Substitutions in a minibinder against a TOBE domain-containing protein

The target was a TOBE domain-containing protein from Rhodobacterales, and the sequence used may represent a single domain of it. Its binding site combined hydrophobic side chains on strands with charged residues and exposed backbone, partly in loops.

Target sequence: MNFLSVTKTADRLMFGDGQSVAASGKLAELPNGNYMAGFRPNHLEIAKHSPDALEFTATLSVTEITGSETFVHLDHHGERWVGLIHGVHSLDIGKPITVHLDPSHVYIFGEDGRLFAPASYALAA

Starting binder, 67 residues: GRSDFADYALTPRQRERMRRPMRSLRRRLRAAKSRREKRRLYRLIRDIFEDSAEFRRLIDELRHLVR

This is the structural model for those sequences.
């Protein structure tokens, strides 16, 4: 599980790097404040598959090719991320890389660990 | 799915961040009254935590609660 700090401000969830989404349904009712987003490594992508994908810049530290997949280790503002990317990729260690995340795959947690949005309901909530 | 990164060790900070969500969801699973709701919560816990080797044993233990 990768983590990302998120701020609820009015009707939006703010993810950093200029990224935000509308907080709809039950998410719109959350108190303004700080939350924790979580996402699985296999949902981190190099390619942008939709116009709604969140976009982040992170520094590549390690790659490992395992059969038809590539593990990537990233640093995003001091947070360690792991991605499991389909296909074999030749990437430059120590360089910035742009990665994408579909907001429908994001979990939203409170500081006490309560889950407010499971990934399957993130956009529907 | 394919979970080779599930053998990946968490940092102490990442491990701490996962403890509260796991505790909260486990409490909900144990309190759930229907078998359908227990199975739904178990699948949710697995989907969130199965990629973390740290929690794999706990997930296996919880499987017995939803038989």
């Amino acid at each position: 599980m990768n983590f990302l700090s998120v701020t609820k401000t009015a009707d939006r969830l703010m993810f950093g790097d200029g990224q935000s989404v509308a907080a709809s349904g039950k998410l719109a009712e959350l108190p303004n404040g700080n939350y924790m987003a979580g996402f699985r490594p296999n949902h981190l992508e190099i390619a942008k598959h939709s116009p709604d994908a969140l976009e982040f810049t992170a520094t590549l530290s390690v790659t490992e090719i395992t059969g038809s997949e590539t593990f990537v280790h990233l640093d995003h503002h001091g947070e360690r991320w792991v991605g499991l990317i389909h296909g074999v990729h030749s990437l430059d260690i120590g360089k910035p890389i742009t990665v994408h995340l579909d907001p429908s795959h994001v979990y939203i947690f409170g500081e006490d660990g309560r889950l407010f949005a499971p990934a399957s309901y993130a956009l529907a909530a | 799915g394919r979970s080779d990164f599930a053998d990946y060790a968490l940092t102490p900070r990442q491990r701490e961040r996962m403890r509260r969500p796991m505790r909260s969801l486990r409490r909900r699973l144990r309190a759930a009254k229907s078998r359908r709701e227990k199975r739904r919560l178990y699948r949710l816990i697995r989907d969130i935590f199965e990629d973390s080797a740290e929690f794999r044993r706990l997930i296996d233990e919880l499987r017995h609660l939803v038989r």

All structures and binding outcomes described here were computed, and none was measured.

In the starting model, the binder's N-terminal loop laid F5 and Y8 against target F71 and H73. Its first helix ran past target F3, M36 and F109, with binder R13 and R17 pairing with target E79. Its second helix placed I48 against target M1, Y107 and F109, while binder E50 and D51 paired with target R40. Each mutant was made from the best design so far, called the incumbent, and compared with it. All substitutions were in the binder.

1. Q14E/P21W was predicted to leave binding about the same. Both positions lay in the first helix. The tryptophan kept proline's contacts with target F109 and G113 and also reached F3 and M36. The glutamate replaced a hydrogen bond to the backbone of target R80 with a salt bridge to that residue and packed on F3, but it brought a negative charge close to target E79. Binder R17 lost its salt bridge to E79, while binder D47 gained interactions with target R40 and Y121. Gains and losses may have cancelled, and the starting design remained the incumbent.

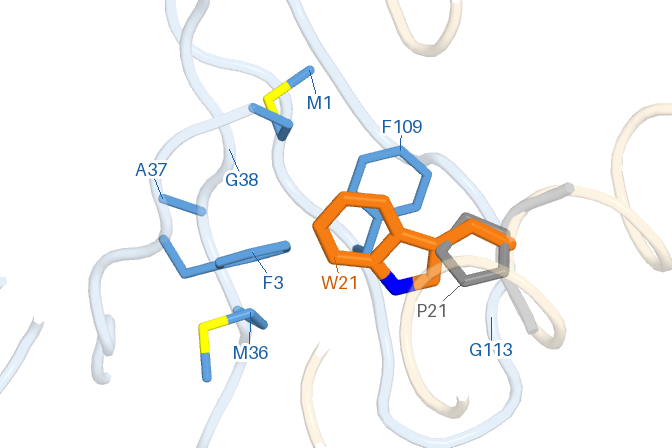
P21W near target F3, M36, F109 and G113, with the old side chain in gray, the new one in orange and target residues in blue. The close-ups each come from a single predicted structure, whose polar contacts are dashed; the description keeps to bonds found in a majority of the models.

2. Y8R/R20V was predicted to diminish binding greatly. In the incumbent, loop residue Y8 rested on target H73, and R20 in the first helix hydrogen-bonded to the backbone of target E111 and lay against D112. The mutant could not be placed on the target with confidence, so its contacts were unknown. Losing an aromatic ring or putting a β-branched valine in a helix could each have been costly, but the pair did not separate these possibilities. It was discarded.

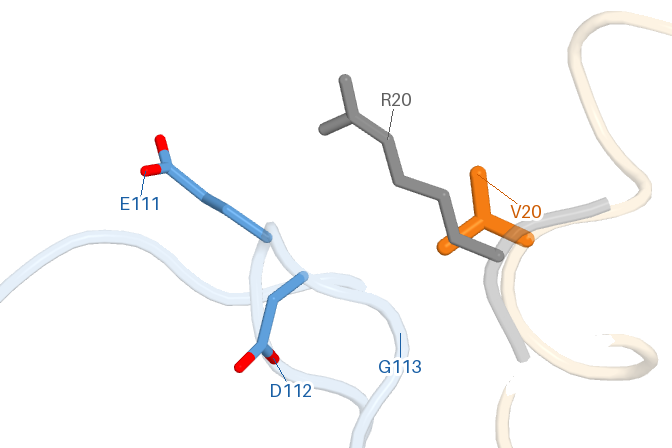
R20V near target E111, D112 and G113, with the mutant laid onto the earlier design's pose.

3. The P21Y mutant was predicted to bind more weakly. The tyrosine kept the packing on target F109 and G113, extended it to G110, and hydrogen-bonded to the backbone of F109 and G110. A little new packing also appeared at binder L10 and I48. However, binder Q14 lost its hydrogen bond to target R80, and binder R17 lost both F3 and E79. Accommodating this ring apparently disturbed the preceding turns of the helix, and proline was retained.

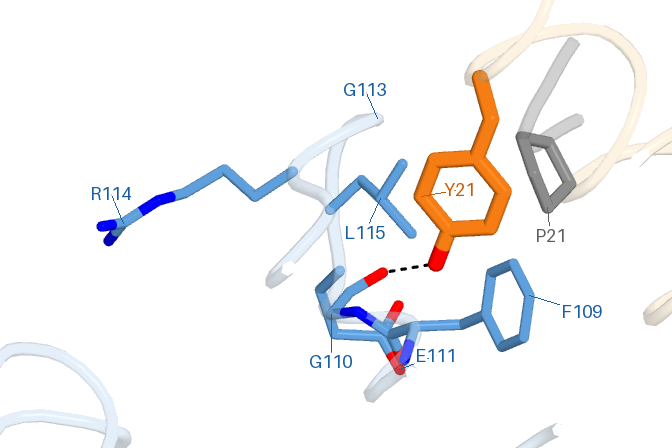
P21Y beside target F109, G110 and G113.

4. P21R/I48A was also predicted to diminish binding. The binder adopted a different pose. R21 left the proline's site on target F109 and G113 for a salt bridge with E69 and hydrogen bonds to the backbone of N42 and L84. In the second helix, I48 had packed against target M1, Y107 and F109, whereas A48 lay by P41 and L84 and made a backbone hydrogen bond with N42. Adding charge and removing hydrophobic bulk on either side of F109 probably undermined the original arrangement, although neither substitution could be blamed alone. The pair was dropped.

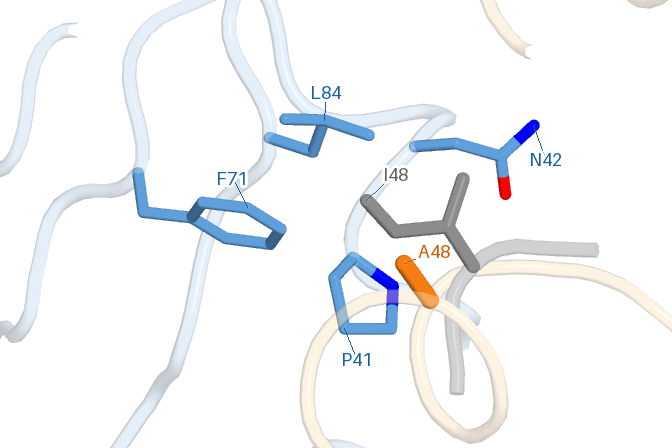
I48A near target P41, N42, F71 and L84, with the old binder laid onto the new pose.

5. D4P was predicted to boost binding greatly. The aspartate, in the N-terminal loop, had made no stable contact, and the proline only grazed target F71 and L84. Farther away, binder D47 gained a salt bridge with target R40 and hydrogen bonds to Y107 and Y121, while binder M18 and L44 lost their packing on M1 and L115, respectively. Such light local contact hardly explained the size of the effect. Proline may have stiffened the loop, or removing a charge beside hydrophobic residues may have let the binder settle better. This mutant became the incumbent.

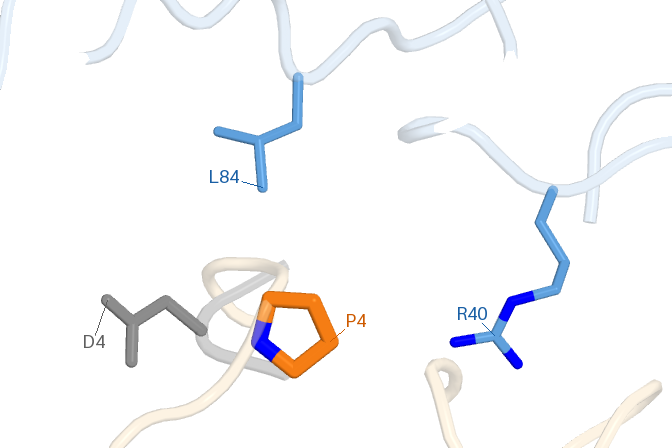
D4P with target R40 and L84, the old binder being laid onto the new pose.

6. For R20K, the prediction was weaker binding. Lysine kept the positive charge beside the target's acidic loop and, like arginine, hydrogen-bonded to the backbone of E111 and packed against D112. The contacts therefore did not explain the decline, and arginine stayed.

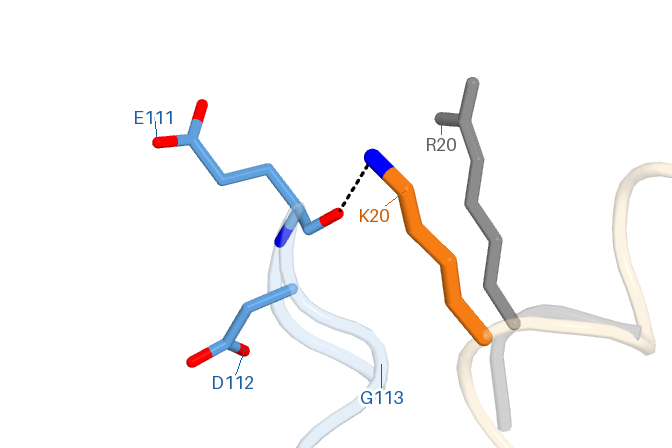
R20K beside target E111, D112 and G113.

7. S24N was predicted to diminish binding. The serine, in the first helix, had only brushed target G113 and R114, and the larger asparagine packed against both. Binder Y8 also gained a hydrogen bond to target E64. These additions gave no reason for a loss, and they showed that more contact need not mean a better design. The incumbent was unchanged.

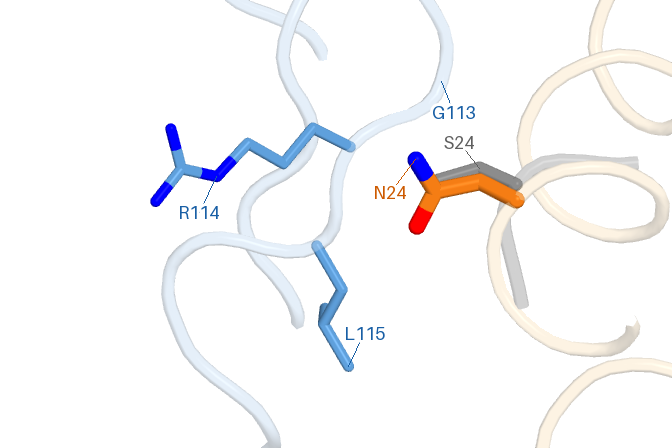
S24N next to target G113, R114 and L115.

8. Combined as R20K/S24N, the same substitutions were again predicted to bind more weakly than the incumbent. N24 packed on target G113 and R114 as before, while K20 remained against D112 but no longer hydrogen-bonded to the backbone of E111. Neither substitution rescued the other, and the pair was set aside.

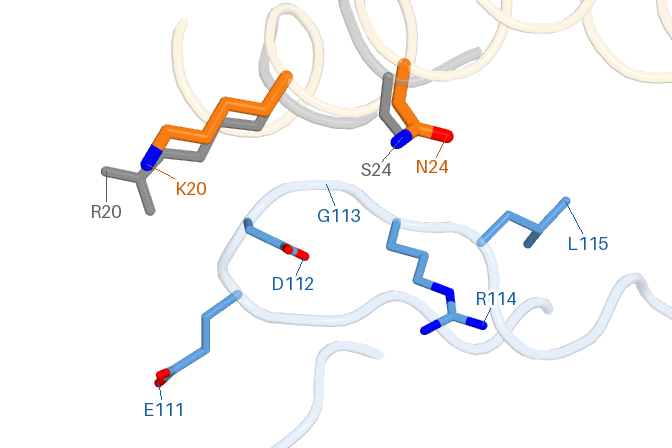
R20K/S24N along the target loop from E111 to L115.

9. The P21I mutant was predicted to bind more tightly. Isoleucine preserved the packing on target F109 and G113 and extended it to F3, and binder M18 regained its contact with target M1. A compact, branched hydrocarbon apparently suited the space between the two phenylalanines, without the losses along the helix seen with tyrosine. Replacing proline could also have steadied the helix, but that alone was insufficient, since tyrosine had replaced it too. The new incumbent carried D4P/P21I.

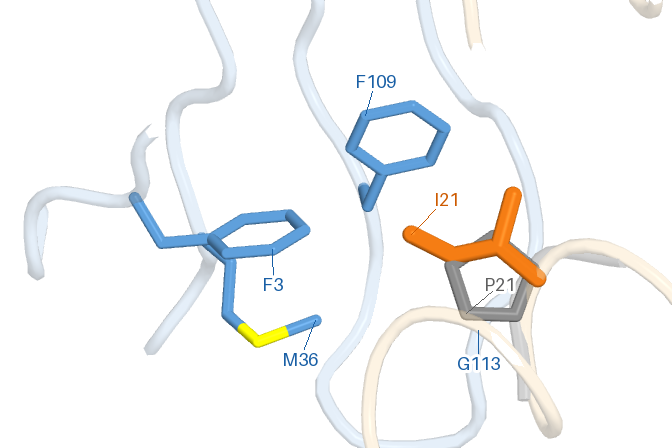
P21I among target F3, M36, F109 and G113.

10. L44K was predicted to diminish binding sharply. In the incumbent, this second-helix leucine packed on target Y107. The lysine instead lay against L115 and hydrogen-bonded to its backbone, and the pose shifted. The first helix made some new contacts, but binder R13 lost its salt bridge to target E79, Q14 its hydrogen bond to R80, and R17 its packing on F3. A charged group was probably hard to accommodate on this hydrophobic patch, with consequences across the interface. Leucine was kept.

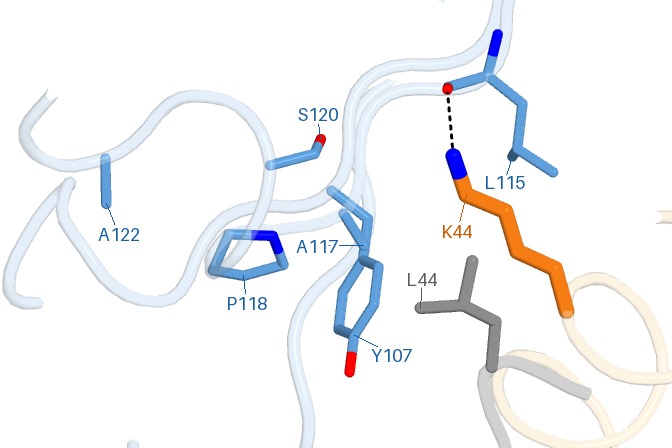
L44K near target Y107, L115, P118 and A122.

11. With L44I, predicted binding was essentially unchanged. The isoleucine also exchanged target Y107 for L115, while binder R28 gained a hydrogen bond to the L115 backbone and binder Y8 lost its packing on target H73. Because both replacements at position 44 left Y107, that loss alone was unlikely to explain the lysine result. Hydrophobic character seemed to matter more than the exact partner. The incumbent stood.

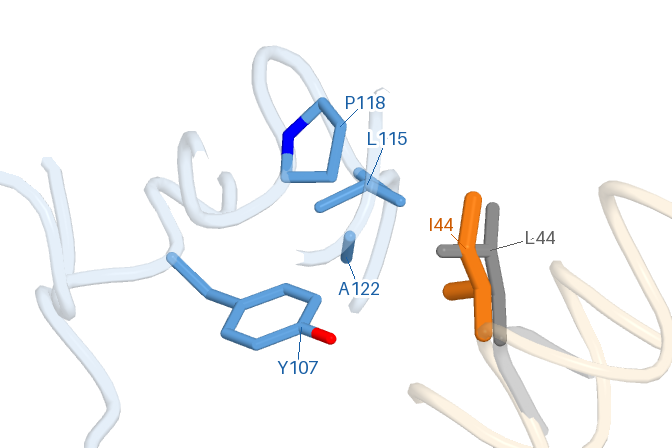
L44I near target Y107, L115, P118 and A122.

12. D7R/S24N was predicted to boost binding. D7, in the N-terminal loop, had lacked a stable contact, whereas arginine formed a salt bridge with target E64 and packed on F71. Its neighbor F5 gained packing on target N42, V82 and G83. N24 lay against target G113 and R114, which serine had only skimmed, and this time hydrogen-bonded to the backbone of D112. The charge reversal near E64 was a plausible source of the gain, given the earlier result for S24N. However, D7R was never tested alone, and S24N now sat beside I21, so the credit could not be divided. Both were carried forward into the new incumbent.

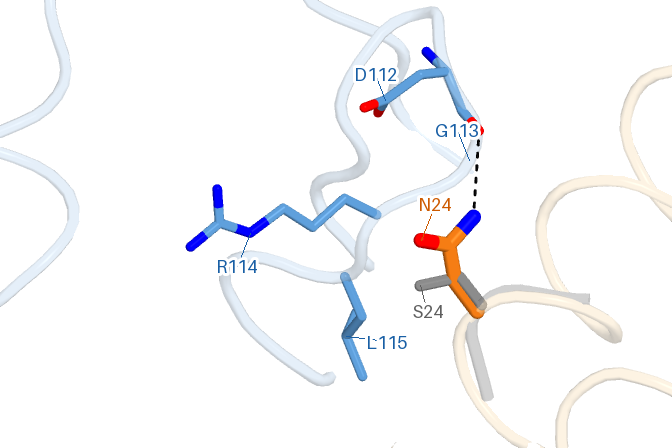
S24N beside target D112, G113, R114 and L115.

13. I21T was predicted to bind more weakly than this incumbent. Threonine still packed on target F109 and G113 and added a hydrogen bond to the G113 backbone, but it no longer reached F3. Binder F5 also lost contact with target G83, Y8 its hydrogen bond to E64, and R17 its packing on M36. Although β-branched like isoleucine, threonine is smaller and more polar, and its hydrogen bond apparently did not make up for the lost packing. It was not adopted.

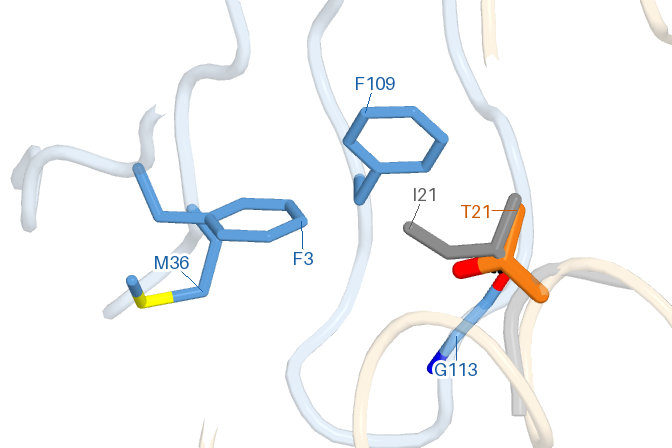
I21T among target F3, M36, F109 and G113.

14. I21L likewise diminished predicted binding. Leucine retained target F109 but lost F3 and G113, and the only gain was distant packing of binder E50 on target R40. Since leucine and isoleucine are isomers of similar hydrophobicity, the difference suggested that this site was sensitive to where the side chain branched. Isoleucine remained.

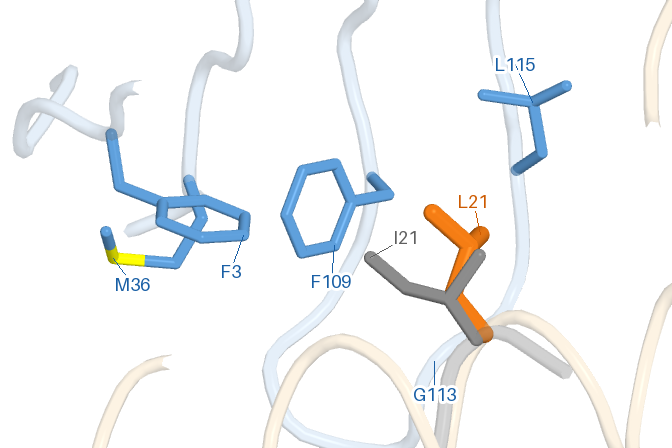
I21L among target F3, M36, F109, G113 and L115.

15. Weaker binding was predicted for R17F. This first-helix arginine had packed on target F3 and M36 while forming a salt bridge with E79. Phenylalanine kept that packing and added F109, E111 and G113, but could not pair with E79. Binder Q14 also lost a hydrogen bond to target R80, and binder F5 lost contact with N42. Arginine, with its hydrocarbon stem and charged tip, seemed better suited to this boundary between nonpolar and acidic surface, and it was retained.

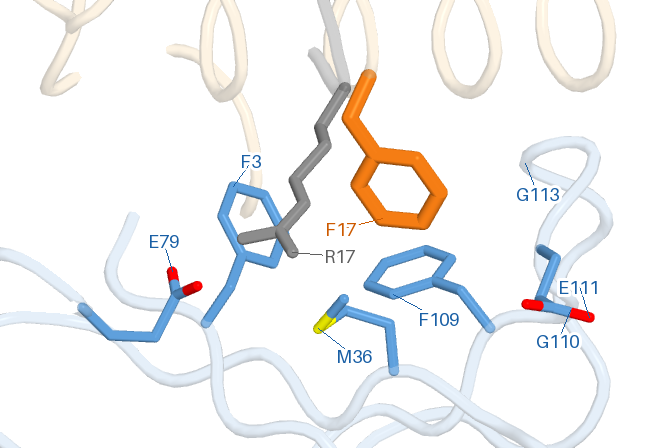
R17F near target F3, M36, E79, F109 and E111.

16. R20A was predicted to make little difference to binding. Alanine gave up the hydrogen bond to the backbone of target E111 and only lightly touched D112 and G113. The arginine's contacts therefore appeared dispensable in this design, which left the earlier decline with lysine unexplained. The incumbent was kept.

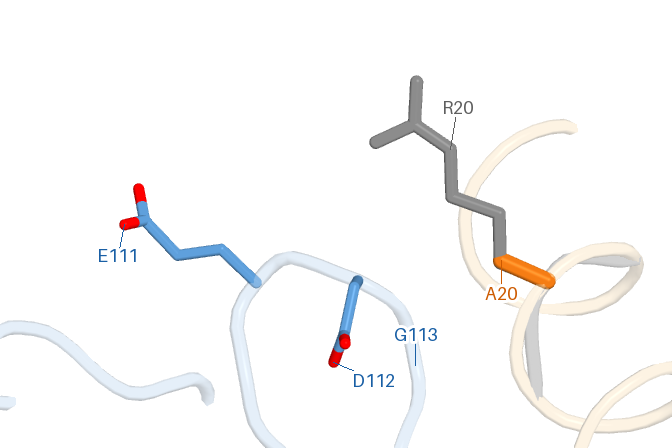
R20A beside target E111, D112 and G113.

The best design overall was the incumbent established by mutant 12, carrying D4P/D7R/P21I/S24N. It was predicted to bind far more tightly than the starting design, and its interface was modelled with confidence.

Final binder: GRSPFARYALTPRQRERMRRIMRNLRRRLRAAKSRREKRRLYRLIRDIFEDSAEFRRLIDELRHLVR

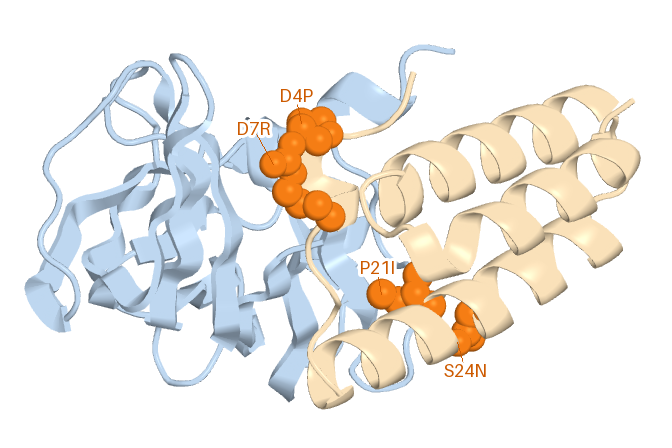
The final complex, with the target in pale blue, the binder in pale orange and side chains that differ from the start as orange spheres.

Taken together, the predictions favored a hydrophobic center with complementary charges around it. Binder M18, I21, L44 and I48 covered target M1, F3, Y107 and F109, with isoleucine the best residue tried at 21 and either leucine or isoleucine acceptable at 44. In the N-terminal loop, the models preferred proline at 4, while aromatic F5 and Y8 covered the surface around target F71 and V82. Arginine at 7, accepted together with asparagine at 24, paired with target E64. Arginines at 13 and 17 met target E79, and acidic residues at 47, 50 and 51 met R40, although of these only position 17 was varied. Position 20 tolerated alanine but was disfavored as lysine. The predictions argued against lysine at 44, against tyrosine, threonine or leucine at 21, and against trading the salt bridge at 17 for more aromatic packing.